The target is an Lrp/AsnC family transcriptional regulator from a Candidatus Bathyarchaeota archaeon, possibly just one domain of it.

Target sequence: MELKSLIDDLDRKIVRYMCEGGHSYAELAKLCGVSRSTVQRRINELERLRVIKRGMTTFPNFEKLDLSAVIIGMDLNPRDQDKVVSFLKTQHSVKFLWTTFGTHNVVFTILCDKESVGMCIYNVREALEKLGVTPTRFDASVSITWEKTDICP

The site spans a helix bearing Met119, Tyr122 and Arg125, a strand running from Thr136 to Val142, and loops carrying Asp66, Lys114, Glu115 and Ile144.

Our starting minibinder has 69 residues: MRELAKRALDRGDTRNISAIASALLFQDSASRAEKEFAGAILREYARRIGPQSRRGRETLFIVRDVLRQ

Here is the predicted structure of the unmutated complex.
């Protein structure tokens, strides 16, 4: 069964508009072409299914906070992959983390003070060393300009 | 090498240049020569921000540790 059969087009619309922020339930209902009570029921179910997590959030401008994204790709021996992924999941600075197919099998992003990029990368390599892991490939890219920042589907 | 590093830092935002040099220093696909030039950039950056400052000391430590090999 595909996830698609559990989440319909109305659900996707609701998630998109909620992610954009600033919409009351009345506004969501209007945008989605349904009743306010329908929106409420769908949001409650989406939260129960852990498709969304309800709450207020602030979406920061990372460039104005003087942050750089560091994108790290690693090629890890399969024996080490789960251990490294588990470690990276615990790290506050790690914002996106994937197991991937391609040149690398683990890719992740760190948010790092612009002036601390070297230390951020160094600390990752030190942590891998403490785990007894030596990637066969380790490549880092650093953001220069934040051309677009958008997580909303 | 030092004069080239000074010119690189003078071309634009020194923090952007130092961040790029930091990424290059750790890049497995980069040649030894490229990593040595990145190190030269970072050493000059550290000199400009104060080699005894916390950030300067961290920068110099990283360059020394990585290029020791």
């Amino acid at each position: 069964m595909e996830l698609k059969s559990l989440i319909d087009d109305l659900d996707r619309k609701i998630v998109r508009y909620m992610c954009e922020g600033g919409h009351s339930y009345a506004e969501l209902a209007k945008l989605c072409g349904v009743s306010r009570s329908t929106v409420q029921r769908r949001i409650n179910e989406l939260e129960r299914l852990r498709v969304i997590k309800r709450g207020m959030t602030t979406f920061p401008n990372f460039e104005k906070l003087d942050l750089s994204a560091v994108i790290i790709g690693m090629d890890l021996n399969p024996r080490d992959q789960d251990k490294v992924v588990s470690f990276l999941k615990t790290q506050h600075s790690v914002k996106f983390l994937w197991t991937t197919f391609g040149t690398h099998n683990v890719v992740f992003t760190i948010l790092c003070d612009k002036e601390s990029v070297g230390m951020c990368i160094y600390n990752v390599r030190e942590a891998l060393e403490k785990l007894g892991v030596t990637p066969t490939r380790f490549d880092a890219s650093v953001s220069i300009t934040w051309e677009k920042t958008d997580i909303c589907p | 090498m030092r004069e080239l590093a000074k010119r690189a830092l003078d071309r634009g935002d020194t923090r952007n240049i130092s961040a790029i040099a930091s990424a290059l220093l750790f890049q497995d696909s980069a040649s030894r020569a490229e990593k040595e030039f990145a190190g030269a950039i970072l050493r000059e950056y550290a000199r400009r921000i104060g080699p005894q400052s916390r950030r300067g000391r961290e920068t110099l430590f990283i360059v020394r540790d990585v290029l020791r090999q």

From here on, residues numbered above 100 are the target's, and the rest are the binder's unless stated otherwise. Every structure and every shift in binding comes from computation, and none has been checked by measurement.

## Positions 16, 23 and 27

Is Asn16Thr with Ala23Thr and Gln27Arg an upgrade over the start? No, it is a predicted downgrade. Originally, Asn16 hydrogen-bonds to Lys114, Ala23 rests against Ala140 and Val142, and Gln27 bonds to the Ala140 backbone. The mutant cannot be placed reliably on the target, so its contacts offer no explanation. The start remains the incumbent, our best design so far.

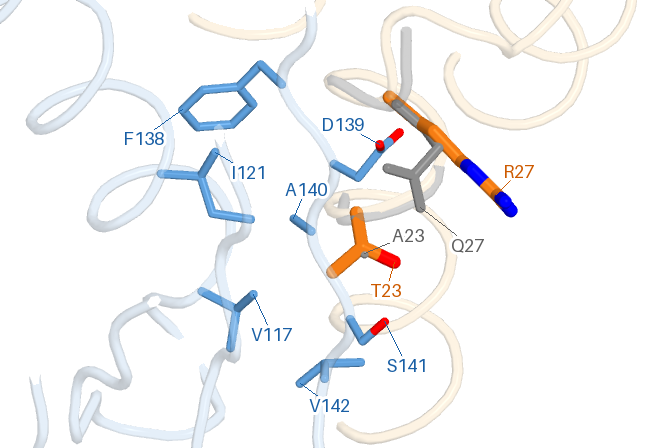
Ala23Thr and Gln27Arg near Asp139, Ala140 and Val142, with old side chains gray, new ones orange and target residues blue. Only one of the repeated predictions is pictured each time, with dashes for its possible hydrogen bonds; the text follows the consensus of the predictions, so the two can differ.

## Positions 16 and 52

Suppose Asn16Thr and Gln52Glu are present: is this a poorer binder? No, it is predicted to be about as good. Threonine, also small and polar, keeps the hydrogen bond to Lys114, and loop position 52 makes no lasting contact either way. The incumbent stays.

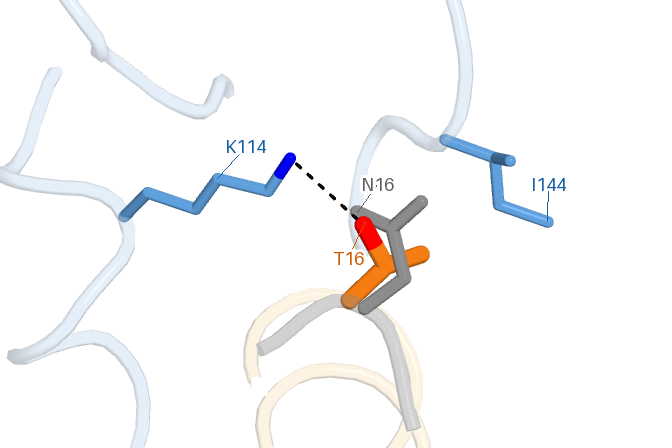
Asn16Thr beside Lys114 and Ile144.

## Positions 28 and 58

If we introduce Asp28Ile and Glu58Ile, should the binder improve? No, expect a decline. Loop residue Asp28 pairs with Arg125 and hydrogen-bonds to the Phe138 backbone, while Glu58 lies against Met119. Isoleucine's side chain cannot make those polar bonds, a plausible cost, though the mutant has no trustworthy bound structure.

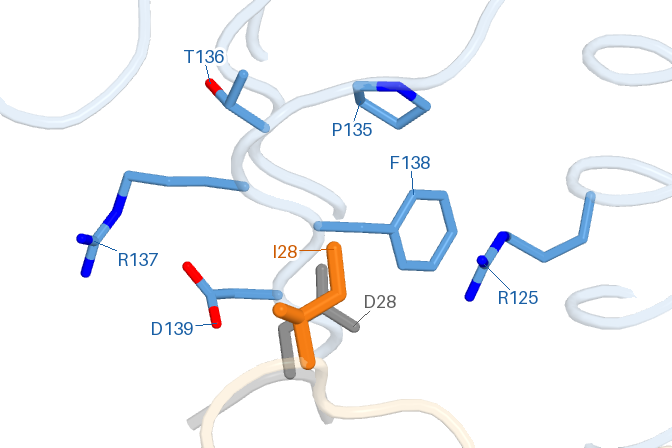
Asp28Ile near Arg125 and Phe138.

## Positions 55 and 62

Is Arg55Leu with Ile62Met an upgrade? Yes, a large predicted one, and this mutant becomes the incumbent. Both substitutions sit in helix 4. Leu55 trades arginine's hydrogen bond to Ser116 for packing against it, still touching Glu115. Met62 covers Gly118, Met119 and Tyr122, as isoleucine does.

Elsewhere, Ser22 and Tyr45 gain hydrogen bonds to the backbones of Gly118 and Glu115, and Val66 replaces Phe61 against Tyr122, although Arg15 loses its salt bridge to Glu115. Compact leucine and flexible methionine may let the helices settle better, but we cannot divide the credit.

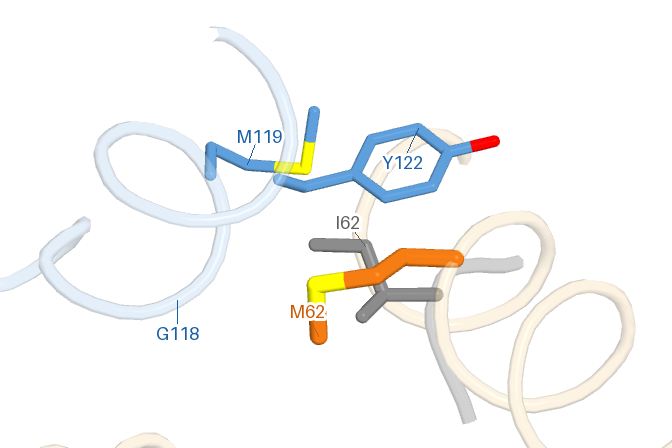
Ile62Met against Gly118, Met119 and Tyr122.

## Positions 20 and 55

Suppose we add Ile20Arg and Leu55Met: does binding suffer? Yes, it is predicted to be far poorer. Arg20, in helix 2, still meets Ile144 but brings a charge to a hydrophobic contact. Met55 keeps Ser116 and leaves Glu115, and Tyr45 loses its backbone bond. Either substitution could be responsible.

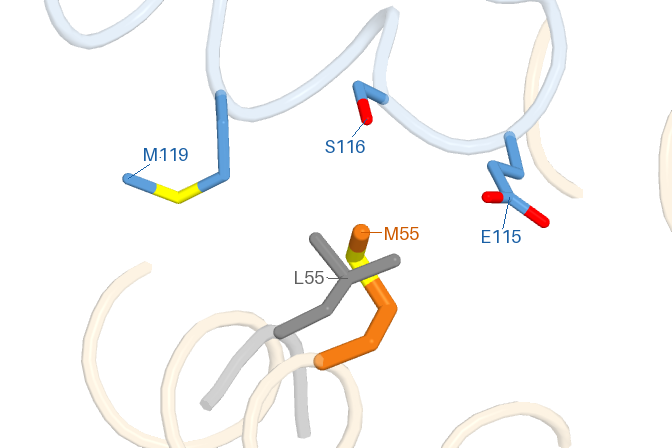
Leu55Met near Glu115, Ser116 and Met119.

## Positions 15 and 58

Should Arg15His with Glu58Trp improve matters? No, expect a steep decline. Histidine still touches Lys114 and Glu115 but, shorter and mostly neutral, loses the salt bridge to the target's Asp66. Bulky Trp58 reaches Tyr122 as well as Met119 and may crowd its neighbours, since Met62 leaves Met119 and Leu55 leaves Ser116.

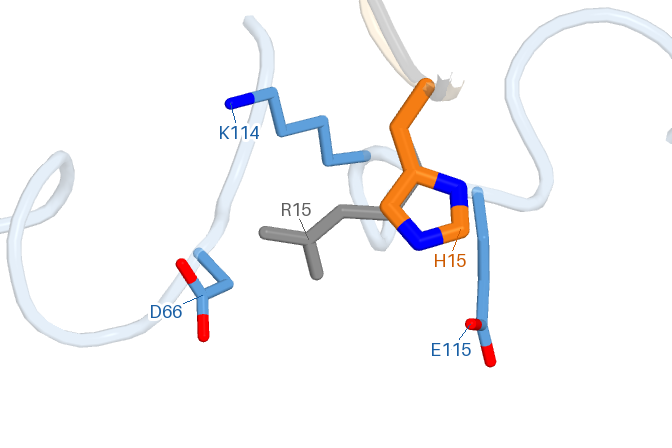
Arg15His beside the target's Asp66, Lys114 and Glu115.

## Positions 20, 55 and 58

Are Ile20Leu, Leu55Ile and Glu58Asp together an upgrade? No, they are a computed downgrade. Positions 20 and 58 keep their partners, Ile144 and Met119, but Ile55 holds only Glu115 and loses Ser116. These substitutions preserve chemical character, which suggests that shape matters.

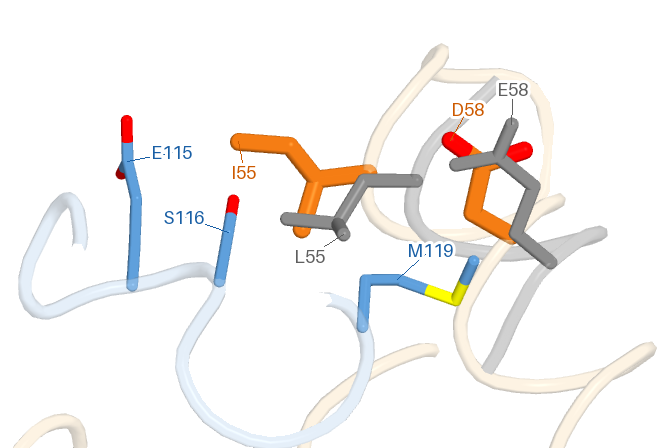
Leu55Ile and Glu58Asp near Glu115, Ser116 and Met119.

## Positions 15, 16 and 27

Suppose the incumbent carries Arg15Leu, Asn16Ser and Gln27Met: is it poorer? Yes, far poorer in the prediction. Ser16 preserves the bond to Lys114, but Leu15 cannot pair with the target's Asp66. Met27 only grazes the strand, without glutamine's bond to Ala140. Losing these polar links is the likely cost.

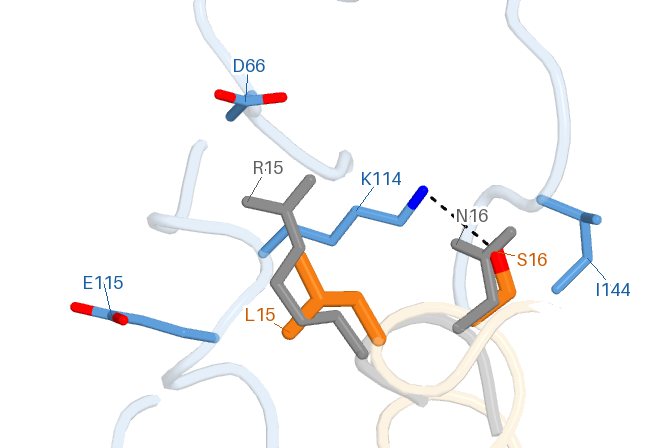
Arg15Leu and Asn16Ser near the target's Asp66, Lys114 and Ile144.

## Positions 19 and 28

If we introduce Ala19Leu and Asp28Glu, should binding improve? No, expect a large decline. Ala19 nestles against Val117 and Val142; leucine keeps Val117 but exchanges Val142 for Lys114 and Ile144, and Asp13 loses its salt bridge to Lys114. Glu28 retains the charge yet loses the bond to Phe138. Both side chains may simply be too long.

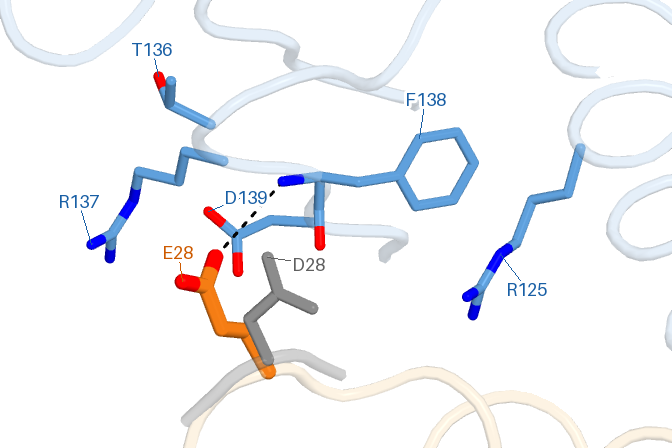
Asp28Glu beside Arg137, Phe138 and Asp139.

## Positions 28 and 55

Is Asp28Trp with Leu55His an upgrade? No, it is a large predicted downgrade. Trp28 contacts Thr136 and Arg137 and bonds to Phe138 through its main chain, but aspartate's side-chain bond there is gone. His55 loses Ser116, and Tyr45 releases Glu115. The new contacts apparently fail to make up the loss.

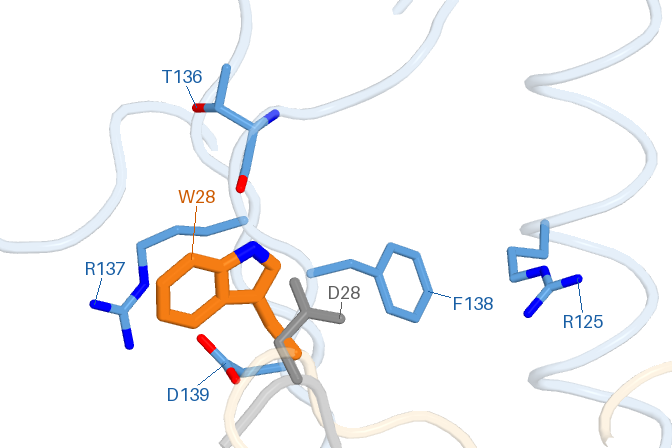
Asp28Trp beside Thr136, Arg137 and Phe138.

## Positions 26, 58 and 69

Suppose Phe26Met, Glu58Asp and Gln69His are present: is binding poorer? No, it is predicted to be better, and all three pass into the new incumbent. At the end of helix 2, Met26 keeps phenylalanine's contacts with Ile121, Tyr122 and Arg125, adding Gly118 and a main-chain hydrogen bond to Arg125. Asp58 still touches Met119, and His69 has no steady partner.

A pliable chain may fit the target helix better than a rigid ring, though Met26 is never tested alone. The gain comes despite Asn16 losing its Lys114 bond and Ser22 leaving Val117.

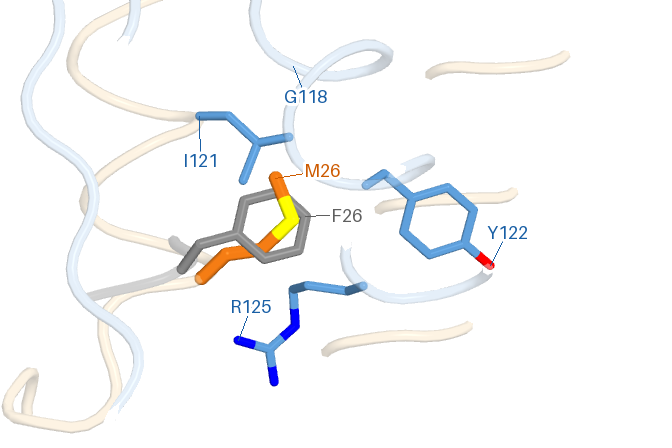
Phe26Met among Gly118, Ile121, Tyr122 and Arg125.

## Positions 13, 15 and 16

Should Asp13Glu, Arg15Tyr and Asn16Asp bring improvement? No, expect a decline. Glu13 loses the salt bridge to Lys114, and Tyr15 the one to the target's Asp66, while position 16 stays against Ile144. Asp28 also loses its pairing with Arg125, so weaker charge matching is a reasonable reading.

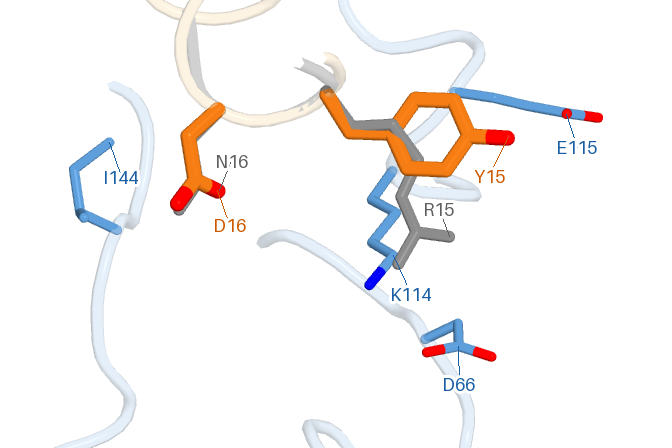
Arg15Tyr and Asn16Asp near the target's Asp66, Lys114 and Ile144.

## Positions 15, 20 and 55

Is Arg15Lys with Ile20Phe and Leu55Phe an upgrade? No, predicted binding falls sharply. Lysine preserves the bridge to the target's Asp66 but leaves Glu115. Phe20 loses Ile144, Phe55 loses Ser116, and Tyr45's bond disappears. Perhaps rings fit poorly here; keeping the charge at 15 does not rescue the combination.

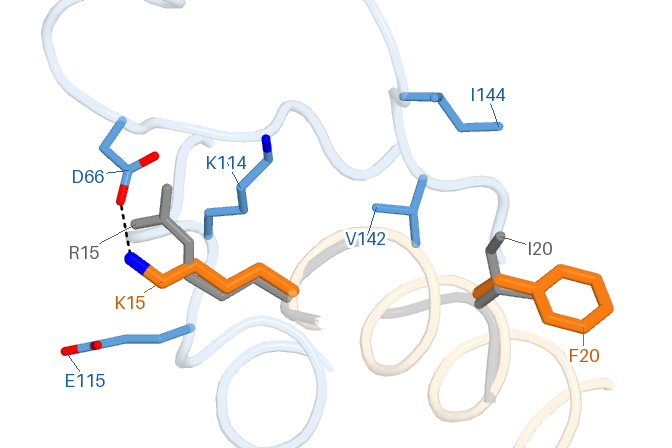
Arg15Lys and Ile20Phe near the target's Asp66, Glu115 and Ile144.

## Positions 27 and 65

Suppose we make Gln27Met and Asp65Asn: is the binder poorer? Yes, by prediction it is. Methionine again forfeits the Ala140 hydrogen bond, and Asp28 loses its bridge to Arg125. Asn65 still bonds to Tyr122 but no longer packs against it. Removing a negative charge near Glu126 might help, but evidently not enough.

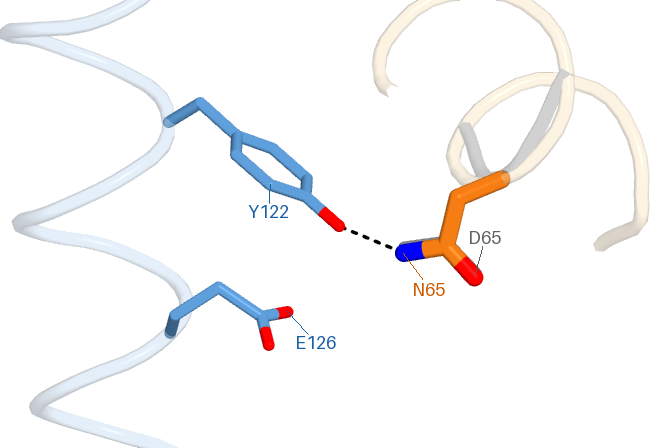
Asp65Asn beside Tyr122 and Glu126.

## Positions 23 and 27

If we introduce Ala23Val and Gln27Thr, should the binder improve? Yes, improvement is expected, and both enter the incumbent. Where Ala23 only brushes the target, valine sits against Ala140, Ser141 and Val142, plausibly filling spare room. Thr27 gives up packing against Asp139 but, unlike methionine, keeps the Ala140 hydrogen bond. Ser22 regains Val117, while Asp28 loses its Arg125 bridge. Either substitution, or both, may supply the gain.

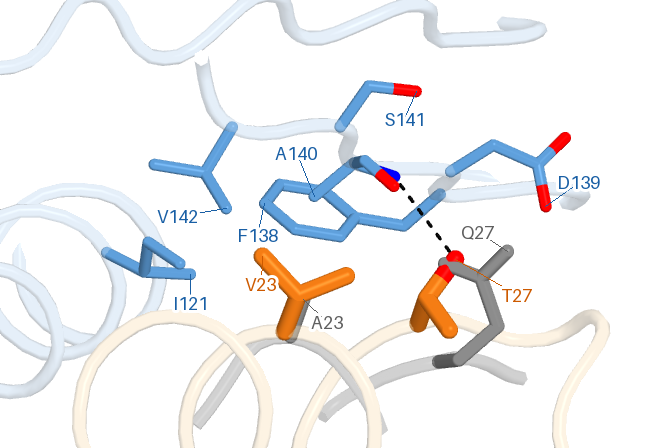
Ala23Val and Gln27Thr along Asp139, Ala140, Ser141 and Val142.

## Positions 18, 19 and 28

Are Ser18Ala, Ala19Arg and Asp28Ser an upgrade? No, they are a large computed downgrade. Ala18 loses a faint contact with Glu115. Arg19 adds hydrogen bonds to the target's Ser68 and Ser143 but puts positive charge beside Lys114, and the Asp13–Lys114 and Ser22–Gly118 links vanish. Ser28 keeps the bonds to Phe138 without aspartate's packing. As with leucine, crowding at 19 may contribute.

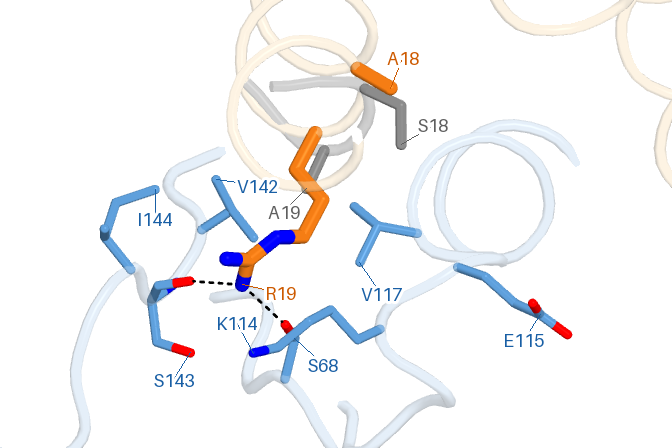
Ala19Arg and Ser18Ala near the target's Ser68, Lys114 and Val117.

## Positions 26 and 28

Suppose Met26Ser and Asp28Val are present: is this a poorer binder? Yes, it is predicted to be much poorer. Serine keeps the main-chain bond to Arg125 but none of methionine's packing, and Val28 loses its hold on the strand. Positions 19, 20 and 22 also shed contacts, suggesting that helix 2 loosens.

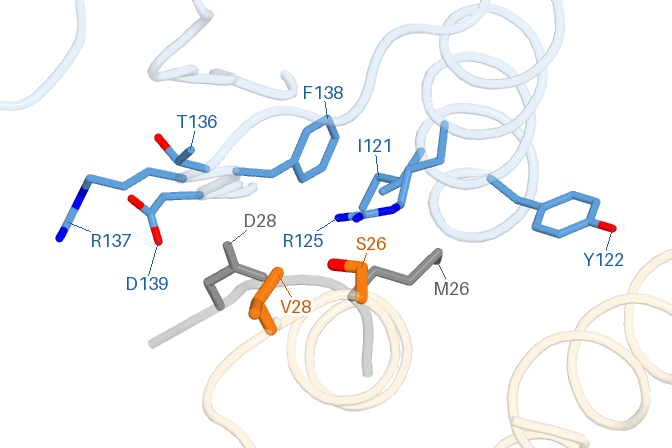
Met26Ser and Asp28Val near Ile121, Arg125 and Phe138.

## What the target wants

The best design overall carries Ala23Val, Phe26Met, Gln27Thr, Arg55Leu, Glu58Asp, Ile62Met and Gln69His. It is predicted to bind far better than the start, with a confidently modelled interface.

Final sequence: MRELAKRALDRGDTRNISAIASVLLMTDSASRAEKEFAGAILREYARRIGPQSRLGRDTLFMVRDVLRH

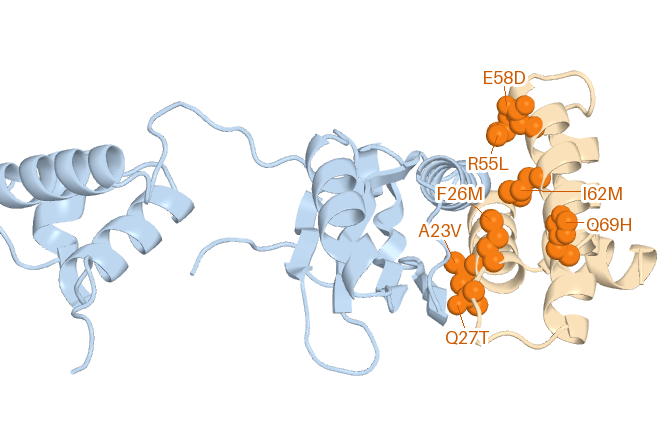
The final complex, with the target pale blue, the binder pale orange and side chains that differ from the start as orange spheres.

Along the target helix and its preceding loop, the predictions favor nonpolar, nonaromatic side chains: methionine at 26 and 62 and leucine at 55, supported by hydrogen bonds from Ser22, Tyr45 and Asp65. Toward the strand, they favor tiny Ala19, branched Ile20 and Val23, and short polar Thr27 and Asp28, which bond to the target backbone. At the charged loops, they favor Asp13 opposite Lys114 and Arg15 opposite the target's Asp66.

Because substitutions arrive in groups, these individual preferences remain inferences. With that caution, the predictions argue against bulk at 19, charge or rings at 20, rings at 55, a tiny side chain at 26, a nonpolar one at 27, and replacing Arg15 or Asp28.